# Designing a minibinder for a Geotoga petraea MarR-family regulator

The target is a MarR-family DNA-binding transcriptional regulator from Geotoga petraea.

Target sequence: MENKALEIVKNLKGIMDLFRKAVKNEVKDKNLTSSQVMVIAILSHRKEMKTSELSKELGLSNSTVSGIVDRLEEKKLIERIRSKEDRRVIKVRVNKEFKTSMASKYMDVEEKITNIINKSPKEDIDFILKGLENLKKLLEEEIKE

Starting binder: MRRLSREEREIRDALRSLFDPPSPAMQRFARRNPAARNFYRYARRNGLSFFSDPDDEDSELFSFALDRALQEEAADE

Co-folded model of the target and the binder:
């Protein structure tokens, strides 16, 4: 009994790591620094930003951010664009091809797992689903307070 | 309230690490790195999570990028 709860958490972590693996491989080979990764993450959320806004969000100098942007643009991970509202304004965003590649990696992993699950007997699938629903309810009650 | 056993505390902490906000490892990293601290604050302020919304591809890229930054920093220690 005491070890089963820890086994559940370990298995959940292992499953989450499987989802992350394909995406990690795509970015891992690009040899990025922590600052470069954080810029990509903010741009993924904000879609497009001025470099001065990135400087403000990260607390880095404009020259430091400009250097980060230069490196990421050289690697084709982000791109500079002119603002439609004001052509004098330059913004940055995640490179379209890179974003599509990342999304495709997530979909590939999801499809593979779905195919594996669908090969299982229906009774096993129902058991897994019921177990996940029960775990979800338990966790929601703990967080709700 | 009774005291949690060691195993119960480990389970509680592991479950919390699966939810937003980011893991204790990221929180330790953010305390030592001003840019990471600002990034963590940005993530909390904007409700970003490590578990992706399947309808929001950007949350998946964000979660991955953050996790990689933590792994790079931990390896250097």
């Amino acid at each position: 009994m005491e070890n089963k709860a820890l086994e559940i958490v370990k298995n959940l972590k292992g499953i989450m790591d499987l989802f992350r693996k394909a995406v990690k491989n795509e970015v891992k080979d690009k040899n990025l620094t922590s600052s470069q990764v954080m810029v990509i993450a903010i741009l993924s959320h904000r879609k497009e930003m001025k470099t001065s806004e990135l400087s403000k969000e990260l607390g880095l100098s404009n020259s430091t951010v400009s250097g980060i942007v230069d490196r990421l643009e050289e690697k084709k991970l982000i791109e500079r664009i002119r603002s439609k509202e004001d052509r004098r304004v330059i913004k940055v965003r995640v490179n379209k091809e890179f974003k599509t590649s990342m999304a495709s990696k997530y979909m590939d992993v999801e499809e593979k797992i779905t195919n594996i699950i669908n090969k299982s007997p229906k009774e096993d699938i129902d058991f897994i689903l019921k177990g996940l629903e029960n775990l979800k309810k338990l966790l929601e009650e703990e967080i709700k307070e | 309230m009774r005291r949690l056993s060691r195993e119960e505390r480990e389970i509680r902490d592991a479950l919390r690490s699966l939810f937003d906000p980011p893991s204790p490892a990221m929180q330790r990293f953010a305390r030592r790195n001003p840019a990471a601290r600002n990034f963590y604050r940005y993530a909390r302020r904007n409700g970003l999570s490590f578990f992706s919304d399947p309808d929001d591809e950007d949350s998946e890229l964000f979660s991955f990028a953050l996790d990689r930054a933590l792994q790079e920093e931990a390896a250097d220690e």

All structures and binding changes described here are computational predictions, not laboratory measurements.

## Helices 3 and 4 and the loop between them

Variant 1 makes Pro34→Thr, Phe39→Trp and Asn46→Gln in binder helix 3 and Ser63→Asp in helix 4. The starting binder has no reliable placement, so its contacts are unknown. Together, the edits appear to disfavor predicted binding and are dropped. The placement remains uncertain, leaving no structural explanation.

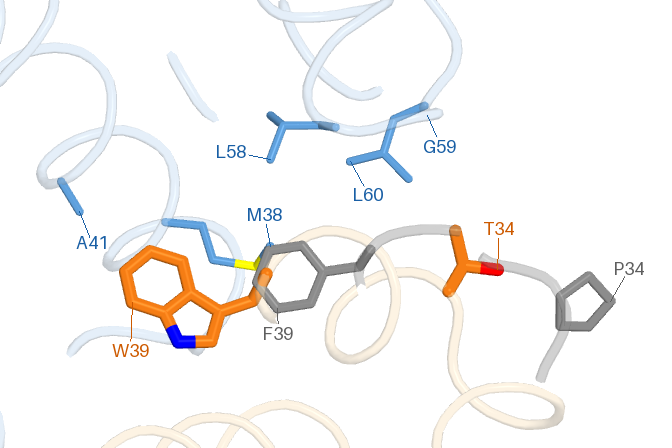
Phe39→Trp and Pro34→Thr with target Met38, Ala41 and Leu58, the old binder overlaid on the new pose (old side chains gray, new ones orange, target residues blue). These views use one predicted model apiece and draw its polar contacts as dashes; some don't hold up in repeat predictions, and the text doesn't count them.

Variant 2 applies Glu57→Trp and Glu60→Tyr to helix 4 of the same starting design. The result is predicted to be an equally good binder and is not kept. Replacing these acids with aromatics does not settle the pose.

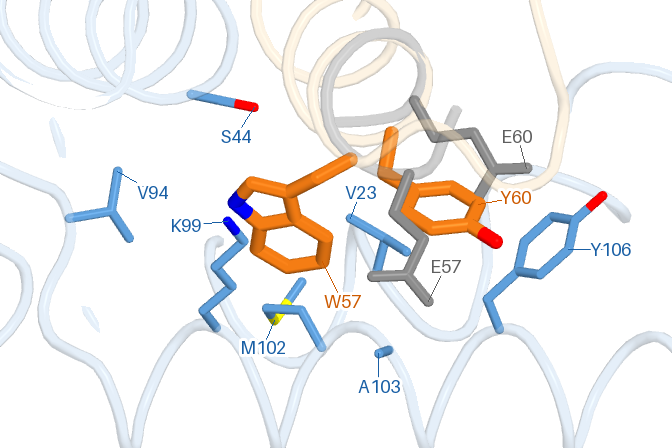
Glu57→Trp and Glu60→Tyr with target Lys99, Met102, Ala103 and Tyr106.

Variant 3 combines Phe50→Arg in the loop with Ser63→Ala and Ala69→Leu in helix 4, again without known prior contacts. The model indicates a probable improvement, making this the best design so far. Arg50 only grazes target Arg20, and Ala63 and Leu69 have no consistent partners, so contacts do not explain the gain.

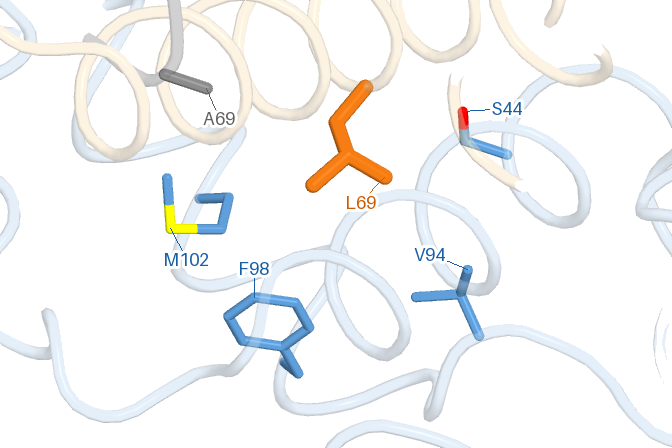
Ala69→Leu with target Ser44, Val94, Phe98 and Met102, the old binder overlaid on the new pose.

## The target-facing side of helix 4

Variant 4 makes the loop edits Leu4→Arg and Asp53→Tyr, plus Asp67→Glu and Leu69→Ile. Of the old residues, only Asp67 holds the target, through a salt bridge to its Arg20. Predicted binding stays about where it was, and the edits are discarded. The pose shifts: Ile69 meets target Val37 and Met38, but the salt bridge disappears and binder Leu15 leaves target Leu139. Gains and losses may cancel.

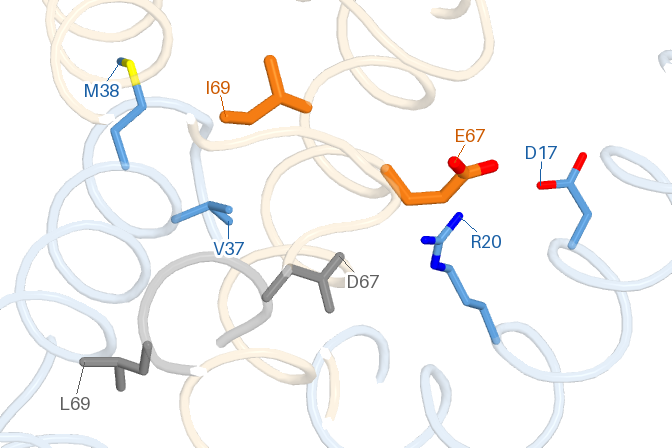
Leu69→Ile and Asp67→Glu with target Arg20, Val37 and Met38, the old binder overlaid on the new pose.

Variant 5 introduces Glu60→Ile and Ala65→Met. Glu60 has no steady partner, while Ala65 rests against target Ala41. Predicted affinity is higher than for the best design so far, and both edits are kept. In a shifted pose, Ile60 contacts target Ala103 and Tyr106, and Met65 spans target Val27, Val37, Ile40 and Ala41. Binder Pro54 and Glu57 also join the interface. Burying more nonpolar surface probably helps.

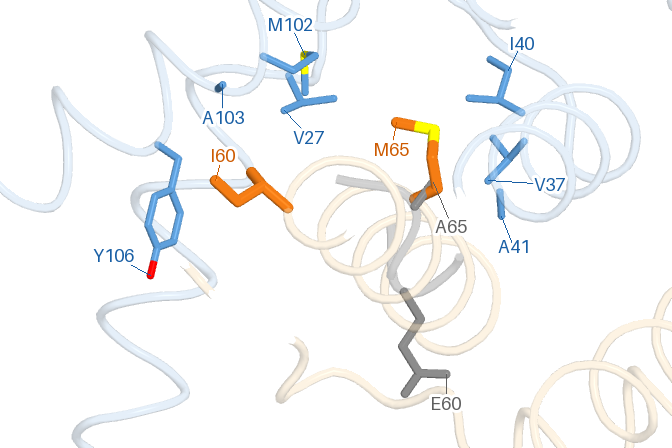
Ala65→Met and Glu60→Ile with target Val37, Ile40, Ala41, Ala103 and Tyr106.

Variant 6 makes Arg68→Glu and Glu72→Gln. Arg68 lies against target Leu32 and hydrogen-bonds to its backbone, while Glu72 brushes target Leu32 and Ser34. The modelled interface is plausibly more stable, and both edits carry forward. Glu68 sits against target Val27 and Val37, and Gln72 hydrogen-bonds to the backbone of target Leu32 and Ser34. Unlike a carboxylate, the glutamine amide can donate hydrogen bonds, which may suit this site.

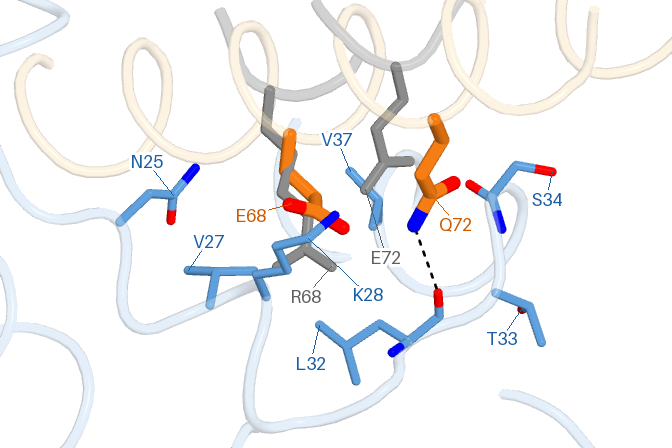
Arg68→Glu and Glu72→Gln with target Val27, Leu32, Ser34 and Val37.

Variant 7 combines Arg50→Phe, Met65→Ala and Asp67→Glu. Arg50 lies against the like-charged target Arg20, Met65 covers the patch around target Val37, and Asp67 skims target Arg20 and Asn25. As a set, the edits appear to disfavor predicted binding and are dropped. Phe50 still contacts target Arg20 and Glu67 forms a salt bridge with it, but Ala65 reaches only target Ala41. Lost nonpolar packing may outweigh the better charge pairing.

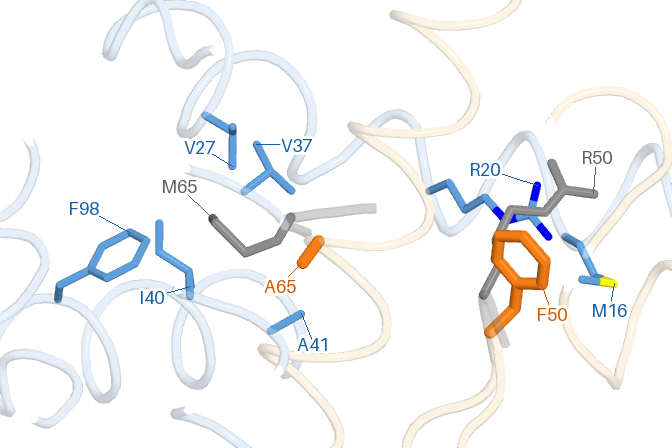
Met65→Ala and Arg50→Phe with target Arg20, Val27, Val37, Ile40 and Ala41.

Variant 8 joins Arg50→Phe with Glu68→Tyr and Gln71→Arg. Arg50 adjoins target Arg20, Glu68 contacts target Val27 and Val37, and Gln71 grazes target Asn25 and Lys28. The edits leave a weaker predicted binder and are not kept. Tyr68 extends to target Lys28 and Leu32, and Arg71 bonds to the backbone of target Arg20. However, binder Gln72 loses its bond to target Ser34, and binder Leu18 leaves target Leu12. Removing an acid and adding a base beside this positively charged stretch may be unfavorable, though Phe50 could also contribute.

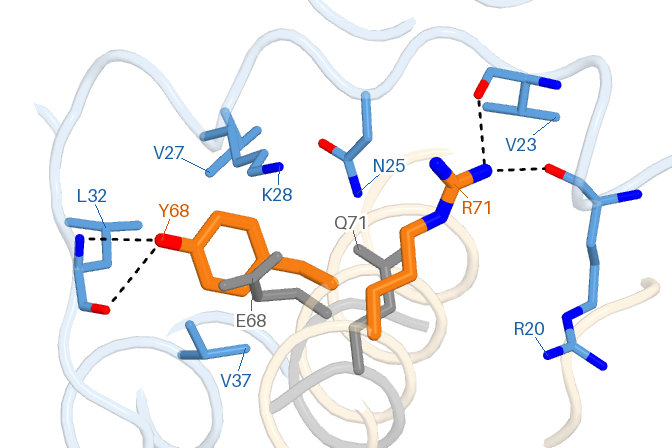
Glu68→Tyr and Gln71→Arg with target Arg20, Val27, Lys28 and Leu32.

## The central contacts and their polar rim

Variant 9 makes Tyr42→Ala in helix 3 with Leu61→Met and Phe64→Arg. Tyr42 contacts target Ile42, His45, Arg46 and Glu57, hydrogen-bonding to the histidine. Leu61 sits among target Ile40, Ser44, Val94, Phe98 and Met102, and Phe64 meets target Val23, Asn25 and Met102. The prediction is a severe impairment, and the variant is discarded. No reliable pose remains. Removing the tyrosine ring and placing a charge on a largely nonpolar surface are both plausible causes.

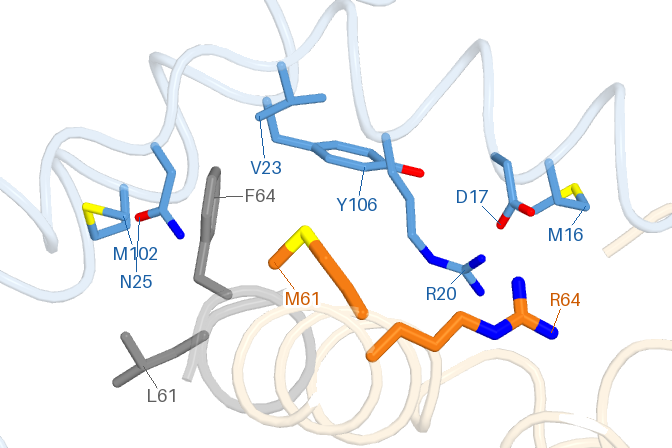
Leu61→Met and Phe64→Arg with target Arg20, Val23, Met102 and Tyr106, the variant overlaid on the earlier pose.

Variant 10 introduces Ser52→Ala, Gln71→Glu and Glu77→Gln. Ser52, in the loop, hydrogen-bonds to target Tyr106, Gln71 skims target Asn25 and Lys28, and the terminal Glu77 has no steady contact. Predicted binding gets better, and all three edits are kept. Ala52 rests on target Tyr106 and Gln77 stays free, while Glu71 lies against target Lys24 and forms a salt bridge with target Lys28. Charge complementarity is a likely contributor, consistent with the setback involving Arg71.

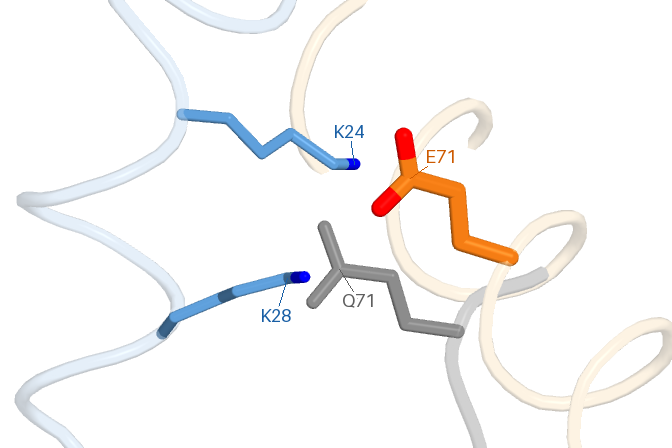
Gln71→Glu with target Lys24 and Lys28, the old binder overlaid on the new pose.

Variant 11 makes Pro22→Asp and Asn33→Asp in loops, Ala43→Leu in helix 3, and Phe64→Ile. Phe64 now contacts target Val23, Val27, Met102 and Tyr106, while the others contribute at most a graze of target Ser34. Predicted affinity is higher, and this becomes the best design so far. Among the new residues, only Ile64 steadily touches the target, at Val23 and Met102. Binder Phe29 gains target Ser34 and Met38, and binder Arg50 gains a backbone hydrogen bond with target Arg20, although Gln72 loses its bond to target Ser34. A smaller residue at 64 may let the binder seat better, but its effect is not isolated.

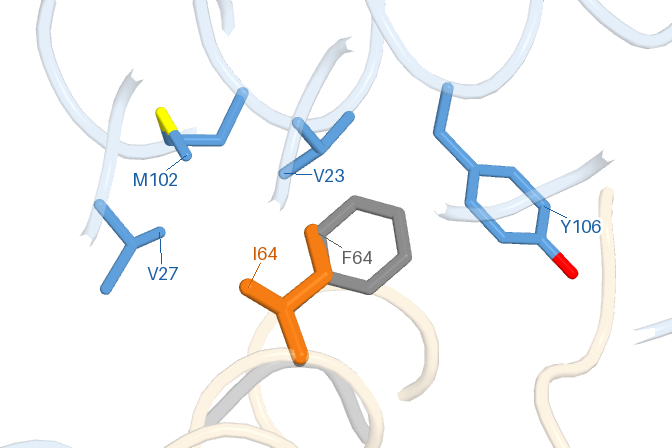
Phe64→Ile with target Val23, Val27, Met102 and Tyr106.

Variant 12 combines Phe29→Trp in helix 2 with Ile64→Pro and Met65→Trp. Phe29 contacts target Ser34 and Met38, Ile64 target Val23 and Met102, and Met65 the patch around target Val37. The modelled interface is plausibly much less stable, and the edits are dropped. Trp29 retains its partners and Trp65 reaches further, to target Leu32, Ser44 and Phe98. Yet binder Glu57 and Ile60 lose target Ala103, and binder Leu61 loses target Ile40. Proline may distort helix 4, or the bulky Trp65 may displace it.

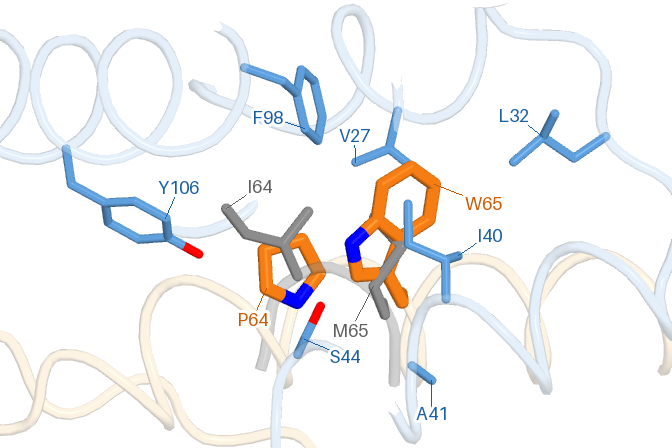
Met65→Trp and Ile64→Pro with target Val27, Ile40, Ser44, Phe98 and Tyr106.

## The edges of the interface

Variant 13 makes Leu18→Ile in helix 1 and Gln72→Glu. Leu18 contacts target Val9 and Lys13, and Gln72 bonds to the backbone of target Leu32. The pair appears to disfavor predicted binding and is not kept. Ile18 retains only target Lys13, and Glu72 has no steady partner. The lost hydrogen-bond donor is a plausible cause, in line with variant 6, though the packing at 18 may also matter.

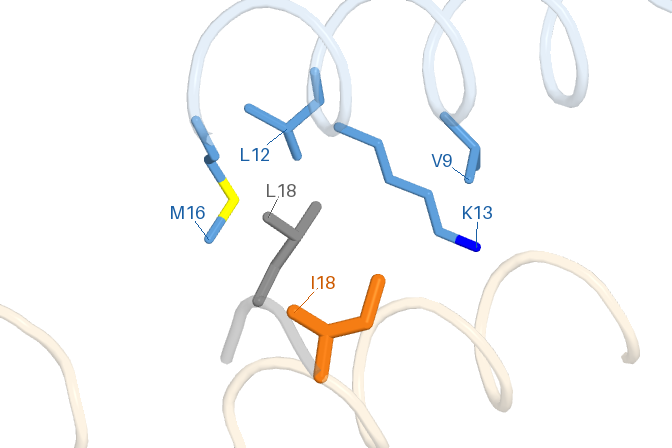
Leu18→Ile with target Val9, Leu12, Lys13 and Met16.

Variant 14 introduces Pro34→Glu and Arg50→Lys. Pro34 brushes target Leu58, and Arg50 has a backbone hydrogen bond with target Arg20, close to its like charge. The result is an equally good predicted binder and is not adopted. Glu34 remains peripheral, and Lys50 makes no steady contact. Relieving the repulsion may offset losing the bond.

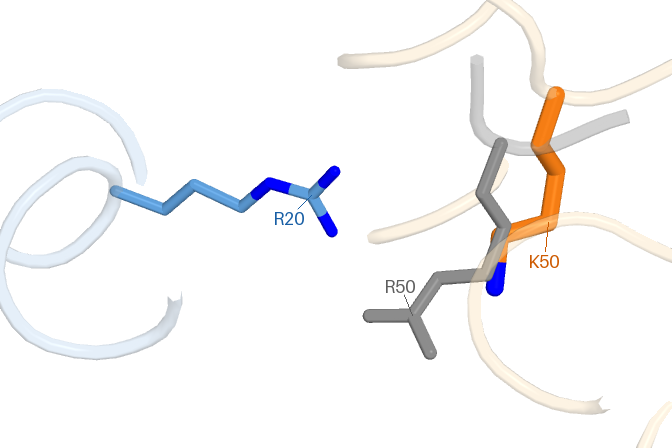
Arg50→Lys with target Arg20.

## The paired faces of helices 3 and 4

Variant 15 makes Asn38→Trp, Tyr42→Thr, Asp58→Ala and Ile64→Trp. Asn38 bonds to the backbone of target Leu58, and Tyr42 covers the area around target His45. Asp58 forms salt bridges with target Lys47 and Lys99, and Ile64 contacts target Val23 and Met102. The model indicates a severe impairment, and the variant is discarded. The binder can no longer be placed reliably. Lost polar contacts and added bulk could each be responsible.

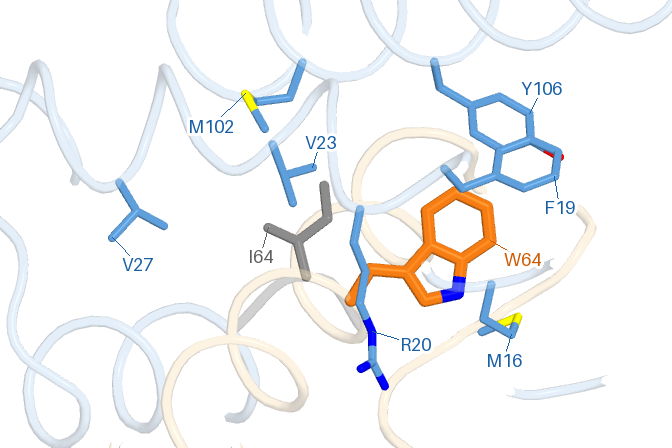
Ile64→Trp with target Arg20, Val23, Met102 and Tyr106.

Variant 16 combines Arg45→Pro in helix 3 with Leu61→Phe, Ala63→Trp and Glu68→Ile. Arg45 forms a salt bridge with target Glu57, and Leu61 occupies the pocket around target Phe98. Ala63 grazes target Arg20, and Glu68 contacts target Val27 and Val37. Predicted binding gets worse, and the edits are dropped. Pro45 loses the salt bridge, Phe61 trades target Ser44, Val94 and Lys99 for Val23, and Trp63 remains marginal. Ile68 lies uncharged against target Lys24 and Lys28. Poorer charge pairing, helix strain and altered pocket fit may all contribute.

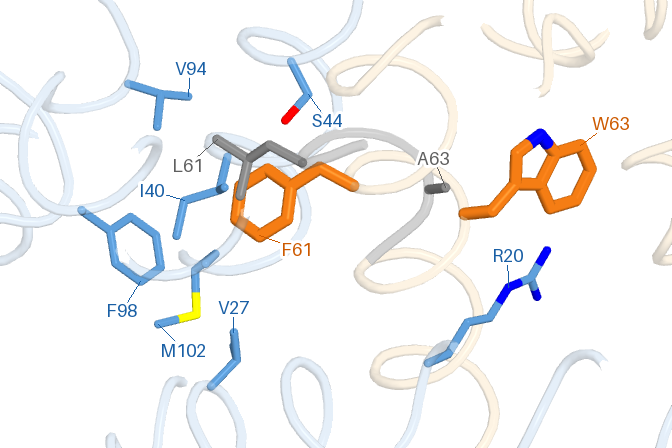
Leu61→Phe and Ala63→Trp with target Arg20, Ile40, Val94, Phe98 and Met102.

## The resulting interface

The best design overall is variant 11, which also carries the edits of variants 3, 5, 6 and 10. It is predicted to bind far better than the starting design, with a confidently modelled interface.

Final binder: MRRLSREEREIRDALRSLFDPDSPAMQRFARRDPAARNFYRYLRRNGLSRFADPDDEDSILFAIMLDELLEQEAADQ

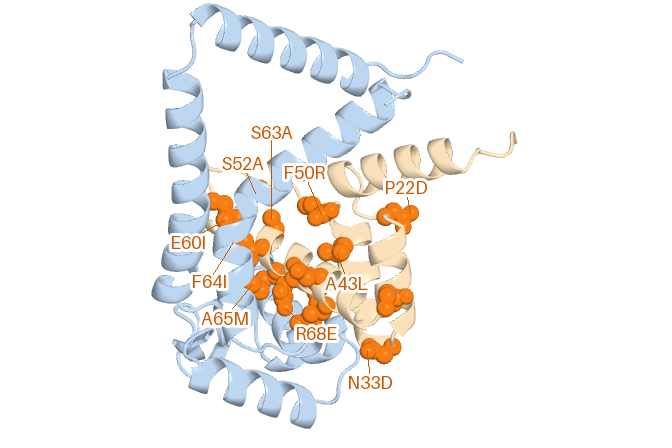
The final complex, with the target pale blue, the binder pale orange and side chains that differ from the start as orange spheres.

Because every variant combines edits, preferences at single positions are inferences. The predictions favor a helix 4 with medium-sized nonpolar side chains: Ile60 against target Ala103 and Tyr106, Leu61 in the pocket around target Phe98, Ile64 against target Val23 and Met102, and Met65 and Leu69 around target Val37. Helix 3 adds aromatic packing, with Phe39 against target Met38 and Tyr42 against target His45.

Around this core, the predictions favor complementary charges: binder Asp58 with target Lys47 and Lys99, Asp67 with target Arg20, Glu71 with target Lys24 and Lys28, and Arg45 with target Glu57. Binder Glu68 suits the same basic stretch as Glu71, while the amides Asn38 and Gln72 bond to the target backbone.

The variants with weaker predicted binding suggest avoiding small residues at binder position 42, alanine or tryptophan at 65, and arginine, proline or tryptophan at 64. They also argue against proline at 45, phenylalanine at 50, a positive charge at 71 and an acid at 72.